Interviewer: The target is a MarR family transcriptional regulator, with this sequence: MNIEQPNYLDVEVLKQFRIVFRSVRKHFQSVEQELGMSGAQLWALSEIDAQPGLTLSVLAKAMSLHQSTTSNLVEKLVSSGLVERKRSSQDARSVRLYPTQYGVDKLSLAPHPVKGLLPDALGRLPAPALARLHESLSALLDTMSQLELDAGESNPLSDH

The starting minibinder is: SEEELRRRREELIIEYVEKLVESFEALYKIWESGSKKAQKKFDKLDREREEIEKMLEEIKEKLQ

Structure prediction before any mutation:
Amino acid sequence: MNIEQPNYLDVEVLKQFRIVFRSVRKHFQSVEQELGMSGAQLWALSEIDAQPGLTLSVLAKAMSLHQSTTSNLVEKLVSSGLVERKRSSQDARSVRLYPTQYGVDKLSLAPHPVKGLLPDALGRLPAPALARLHESLSALLDTMSQLELDAGESNPLSDH
Amino acid sequence: SEEELRRRREELIIEYVEKLVESFEALYKIWESGSKKAQKKFDKLDREREEIEKMLEEIKEKLQ
């Protein structure tokens, strides 16, 4: 017997994805309106403030971004006066990143959550709920495994 | 007809998924750089998906 559940839950799940994206978009909008910076810039600034003196490669790893993308973010933060670069006196190729006082002050005004709505929400989920979500998303991705992922090509850290 | 409604439902779901993928791409550009072009594209896609949801709800009611 074909019960309604499969035919109606697929649309409901698609609506859940749209709601997640809309909520994330709304948070990025408030970051831009209140601070004049992108969500990525805010996250990078917060990482540098949490670990003053970190290198570009450590920052890229912390954000799960390619080095070139991270370098562009740091360049914008430096040009905006929010971050400064300091070269090691022992190795001129060892560049370390520090927040400026202006950067620290900007961070104090940031709308929460600083990392972004979705990462913060995932971190607050009870462990059993997060495990069930992970299992369900894995099942979906397995079903999709025969599909080309051209639409997701910009996300090199997609599910594994 | 019921057959026509079911075929229309399938078409709408395909269109919805295509727009959802485009929305994710736009959202990433907004997050990364605050691109104004990407912001406008996301907002348009969000409205279009919302309209498709209304059409899907109407089809669901007619198929009950």

Designer: Every structure and every verdict on binding here comes from computation, not from experimental measurement.

Interviewer: The first candidate is Trp31Leu. The binder's Trp31, on helix 1, nestles among target Phe28, Gly39, Ala40, Trp43 and Leu65, and its backbone hydrogen-bonds to target Ser38, Gly39 and Ala40. What happens?

Designer: Predicted binding is greatly reduced, and the model cannot place the binder reliably. Leucine is probably too small to replace the broad indole ring. The starting design remains the parent sequence.

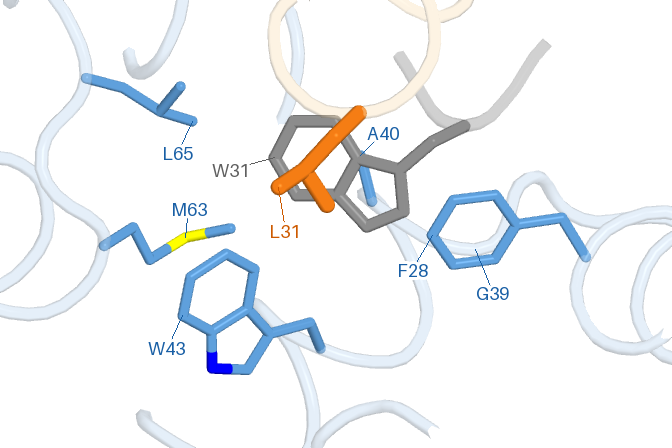
Trp31Leu near target Phe28, Trp43 and Leu65, with the old side chain gray, the new one orange and target residues blue. Only one of the repeated predictions is pictured each time, with dashes for its possible hydrogen bonds; a bond that most other predictions lack is treated as absent in the text.

Interviewer: What about Phe24Gly, Gln39Lys and Lys60Asn together? Phe24 touches target Phe21. On helix 2, Gln39 lies against target Arg25 and hydrogen-bonds to target Glu32, while Lys60 meets target Tyr8.

Designer: This candidate ranks higher and becomes the parent sequence. Lys39 keeps the Arg25 contact and forms a salt bridge with target Glu32. Gly24 only grazes Phe21, Asn60 still meets Tyr8, and binder Glu57 now pairs with target Lys15. The new charge pairs may help, but no mutation can be credited alone.

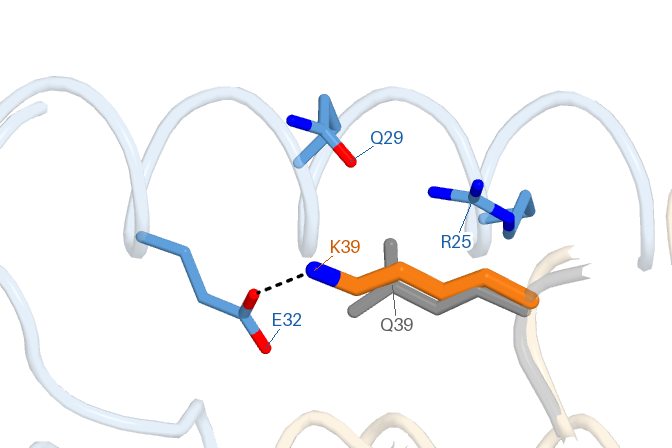
Gln39Lys with target Arg25, Gln29 and Glu32.

Interviewer: And Gln64Ser, at the binder's tip, where glutamine makes no lasting target contact?

Designer: Predicted binding is essentially unchanged, so the parent sequence stays. Serine makes no lasting contact either, which probably explains it.

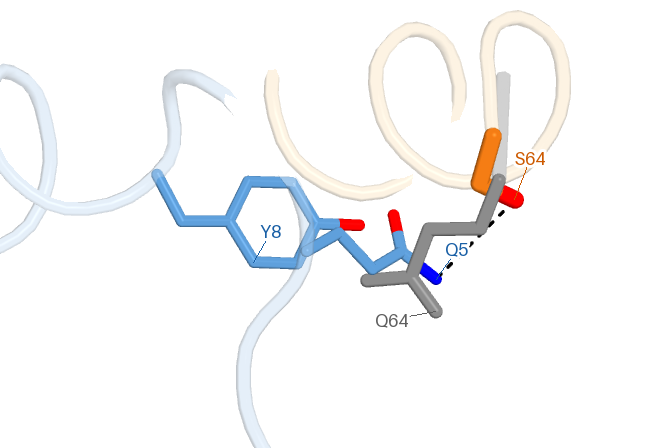
Gln64Ser with target Gln5 and Tyr8.

Interviewer: Next come Ile13Ala and Trp31Met. Ile13 brushes target Asp10 and Val11, and Trp31 occupies its pocket, here also touching target Met63.

Designer: The pair is predicted to bind worse and is dropped. Ala13 loses touch, and Met31 keeps only target Phe28 and a backbone hydrogen bond to Ala40. Given the leucine result, losing the ring is the likelier cause.

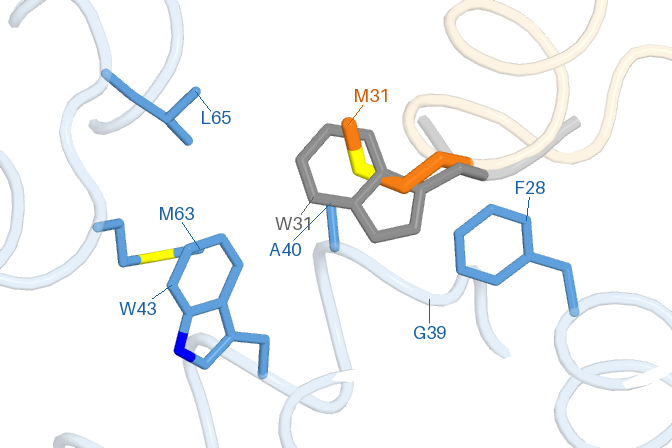
Trp31Met with target Phe28, Ala40, Trp43 and Leu65.

Interviewer: How do Asp46Phe and Glu57Tyr fare? Asp46 forms salt bridges with target Arg18 and Arg22, and Glu57 with target Lys15.

Designer: They are predicted to be harmless, but are not adopted. Phe46 rests against both arginines, while Tyr57 touches target Val11 and hydrogen-bonds to target Glu12. These contacts may offset the lost salt bridges.

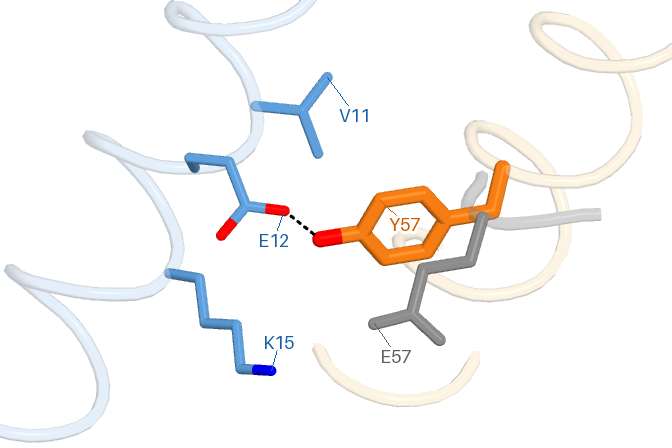
Glu57Tyr with target Val11, Glu12 and Lys15.

Interviewer: What of Arg49Ile, on helix 2, where the arginine lies against target Arg18?

Designer: Predicted binding is improved, giving a new parent sequence. Ile49 keeps that contact, and Arg18 gains a contact with binder Leu20 and a backbone hydrogen bond involving binder Asp46, though some nearby contacts fade. Isoleucine plausibly removes repulsion between positive charges while still covering the arginine's hydrocarbon stem.

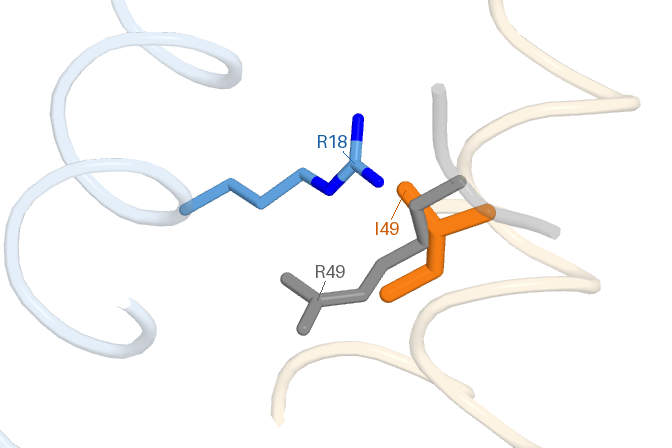
Arg49Ile with target Arg18.

Interviewer: Then Asn60Ile? Asn60 touches target Tyr8 and shares a backbone hydrogen bond with it.

Designer: It ranks about level, and Asn60 stays. Isoleucine touches Tyr8 without the hydrogen bond, suggesting that this bond is dispensable.

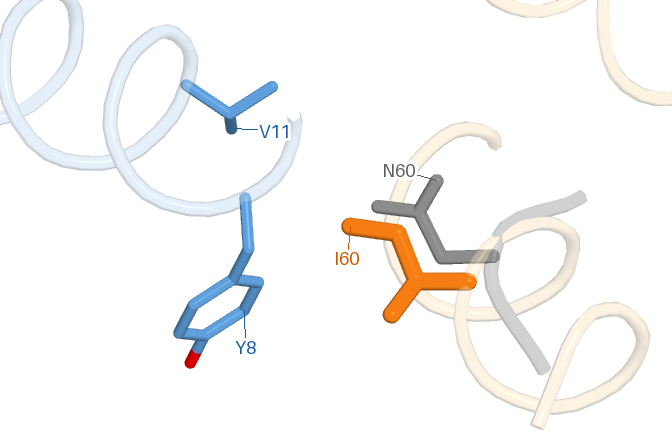
Asn60Ile with target Tyr8 and Val11.

Interviewer: Now consider Glu32Leu and Glu57Asp. The binder's Glu32 touches target Thr69 and has a backbone hydrogen bond with target Ser38. Glu57 pairs with target Lys15.

Designer: The combination is computed to be favorable and becomes the parent sequence. Leu32 keeps both contacts and also reaches target Leu73, while Asp57 preserves the salt bridge. The added hydrophobic contact is the likelier source, though this candidate cannot separate the mutations.

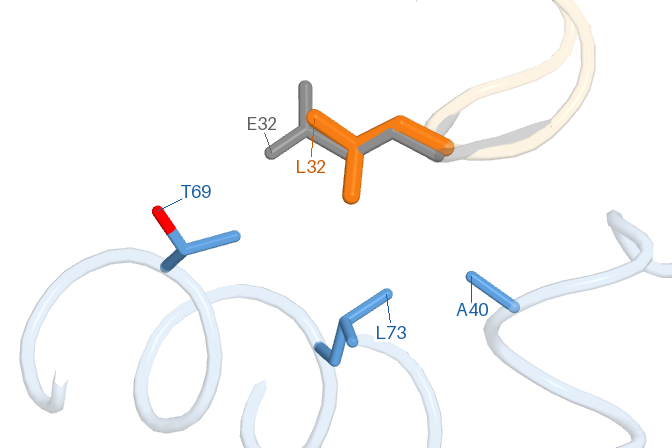
Glu32Leu with target Ala40, Thr69 and Leu73.

Interviewer: What about Glu4Ala, Ser23Ala and Glu53Leu? Glu4 has no lasting contact, and Ser23 skims target Phe21. Glu53, on helix 2, lies against target Lys15 and Arg18, forming a salt bridge with the latter.

Designer: This candidate ranks lower and is set aside. Neither alanine holds a contact, and Leu53 retains only Lys15. I suspect the lost salt bridge, but three changes leave that open.

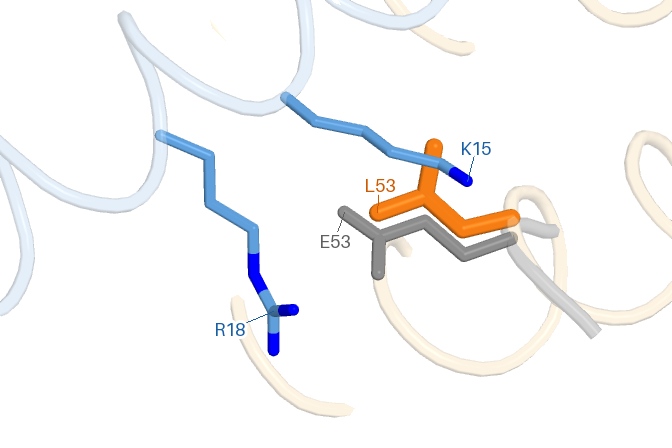
Glu53Leu with target Lys15 and Arg18.

Interviewer: And Val17Ala, Leu27Glu and Glu53Val? Val17 touches target Leu14, Leu27 sits among target Phe21, Val24, Arg25 and Phe28, and Glu53 pairs with Arg18.

Designer: They are predicted to bind far worse and are discarded. Glu27 loses both phenylalanines, and Ala17 and Val53 hardly reach their partners. A charge on that hydrophobic patch is probably costly, though all three may contribute.

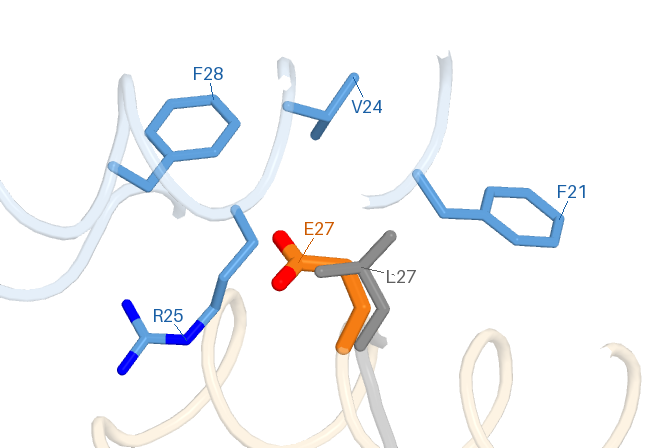
Leu27Glu with target Phe21, Val24, Arg25 and Phe28.

Interviewer: What does Glu53Leu do alone, replacing that partner of target Lys15 and Arg18?

Designer: It is predicted to be harmful, so glutamate stays. Leucine touches both residues but cannot form the salt bridge, and binder Leu20 and Asp46 also lose contacts with Arg18. The glutamate may hold that arginine in position for its neighbors.

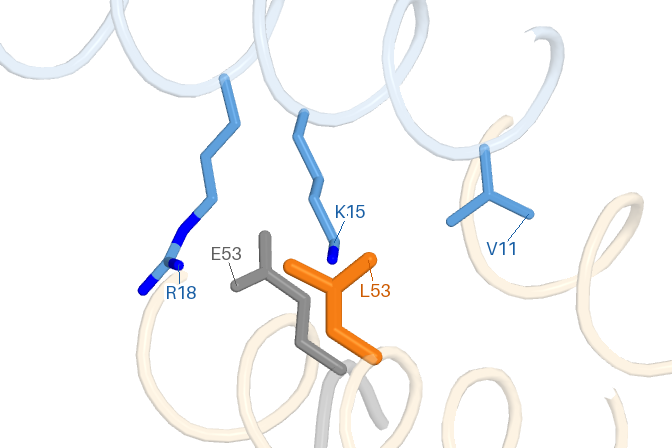
Glu53Leu with target Val11, Lys15 and Arg18.

Interviewer: Suppose Glu10Gln and Glu25Lys accompany Glu53Leu. Neither of those helix 1 glutamates holds a target contact, unlike Glu53 with Arg18.

Designer: Predicted binding is reduced, and the parent sequence stands. Gln10 and Lys25 remain unengaged, and Leu53 loses Arg18, which could account for the drop.

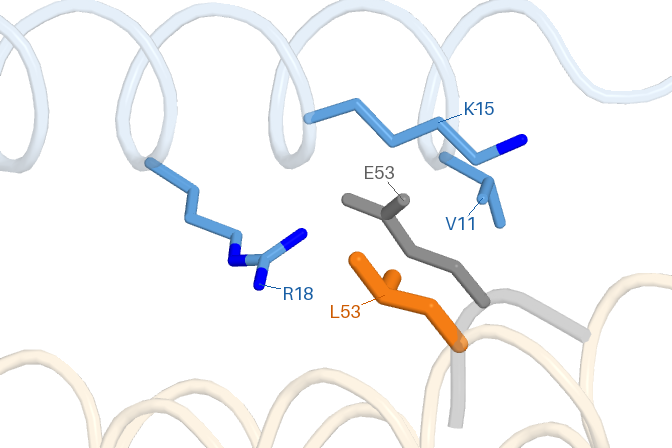
Glu53Leu with target Val11, Lys15 and Arg18.

Interviewer: How does Gln64Ser do in this parent sequence, where Gln64 lightly brushes target Tyr8?

Designer: It ranks about the same and is not kept. Ser64 gains a backbone hydrogen bond with Tyr8, but a bond at a flexible chain end may be worth little.

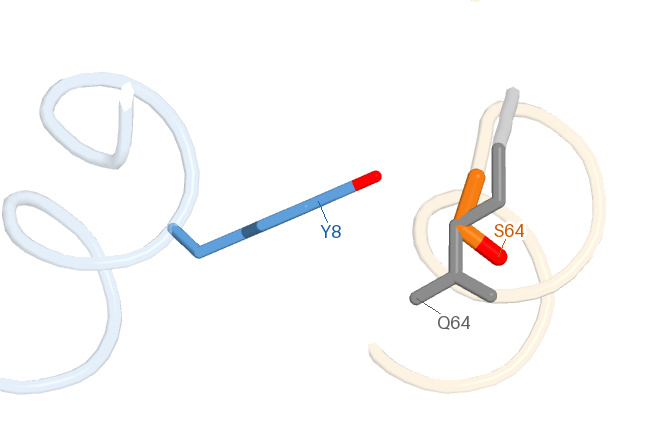
Gln64Ser with target Tyr8.

Interviewer: And Glu53Leu with Glu61Ala? Glu53 has its salt bridge to target Arg18, while Glu61 has no lasting partner.

Designer: That is computed to be unfavorable and is dropped. Ala61 stays out of contact and Leu53 touches only target Lys15, pointing again to the missing charge pair.

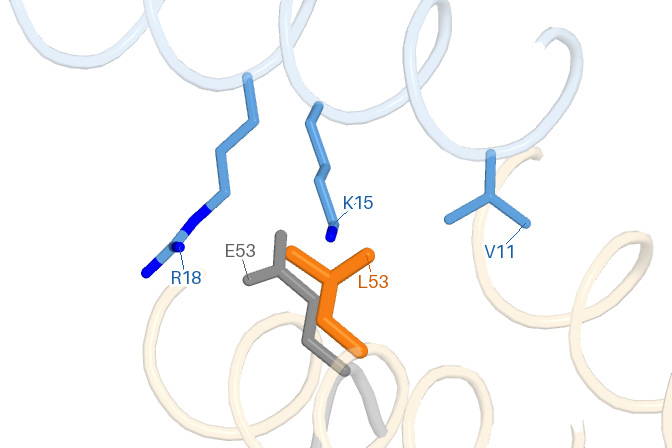
Glu53Leu with target Val11, Lys15 and Arg18.

Interviewer: Take Leu20Asn, Leu32Gln and Gly34Ser. Leu20 lies against target Arg18 and Phe21, and Leu32 against target Thr69 and Leu73. Gly34, in the loop between helices, grazes target Glu32 and Ser38.

Designer: The candidate ranks far lower and is rejected. Asn20 scarcely reaches its partners, Gln32 loses Leu73, and Ser34 makes only faint contacts. Making both leucines polar probably weakens hydrophobic packing, but the blame cannot be apportioned.

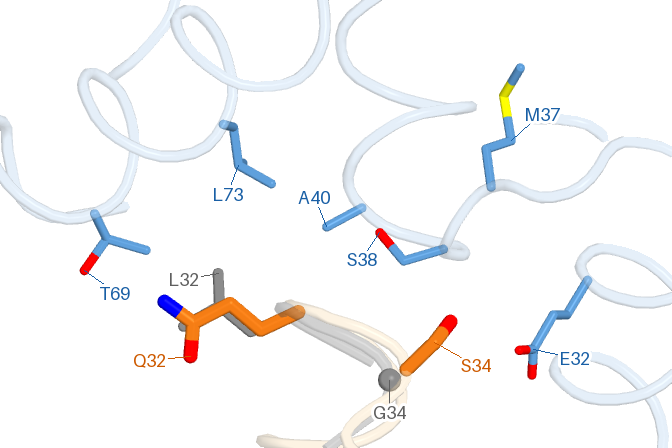
Leu32Gln and Gly34Ser with target Glu32, Ser38, Thr69 and Leu73.

Interviewer: What about Ser23Ala with Glu53Leu? Ser23 skims target Phe21, and Glu53 meets target Lys15 and Arg18.

Designer: They are predicted to bind worse, so neither is kept. Ala23 skims Phe21 just as serine does, while Leu53 loses Arg18, consistent with the drop from Glu53Leu alone.

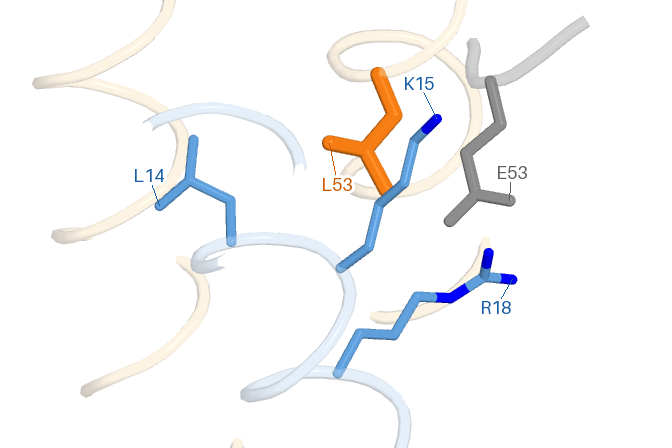
Glu53Leu with target Leu14, Lys15 and Arg18.

Interviewer: And Leu32Ala, where leucine touches target Thr69 and Leu73 and has a backbone hydrogen bond with Ser38?

Designer: Predicted binding is reduced, and leucine stays. Alanine keeps the hydrogen bond but reaches neither Thr69 nor Leu73, suggesting that the larger hydrophobic side chain matters.

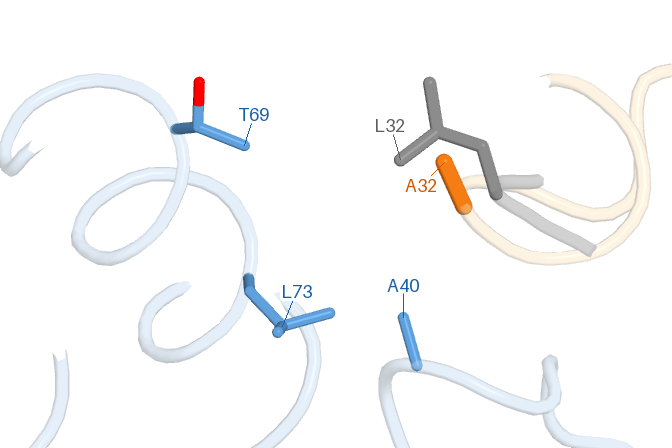
Leu32Ala with target Ala40, Thr69 and Leu73.

Interviewer: Which design comes out best overall?

Designer: The one carrying Phe24Gly, Glu32Leu, Gln39Lys, Arg49Ile, Glu57Asp and Lys60Asn. It is predicted to bind far better than the start, with a confidently modelled interface: SEEELRRRREELIIEYVEKLVESGEALYKIWLSGSKKAKKKFDKLDREIEEIEKMLDEINEKLQ

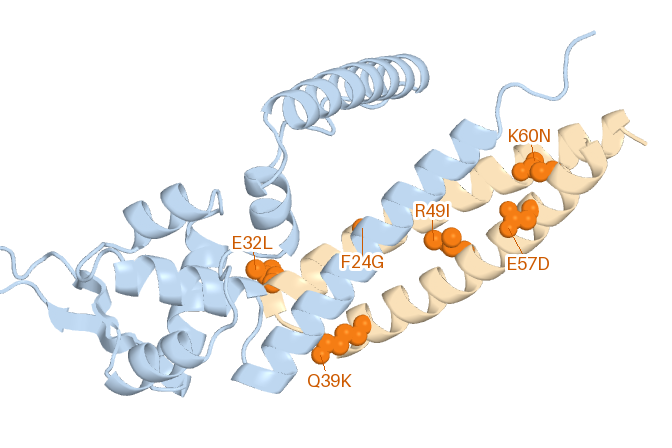
The final complex, with the target pale blue, the binder pale orange and side chains that differ from the start as orange spheres.

Interviewer: So what does this target want from a binder?

Designer: The predictions favor a hydrophobic face on helix 1: tryptophan at binder position 31, in the pocket around target Phe28, Trp43 and Leu65, and leucine at 32, reaching target Thr69 and Leu73. Leucines at 20 and 27 cover target Phe21, though their evidence comes from combined mutations.

On helix 2, they favor glutamate at 53 and uncharged isoleucine at 49, both beside target Arg18. Lysine at 39 suits target Glu32, although its contribution is not isolated. Positions 60 and 64 tolerate change, and 46 and 57 accept aromatic residues together.

The predictions argue against shrinking the binder's Trp31 or Leu32, putting polar residues on its hydrophobic face, placing arginine at 49, or giving up the negative charge at 53.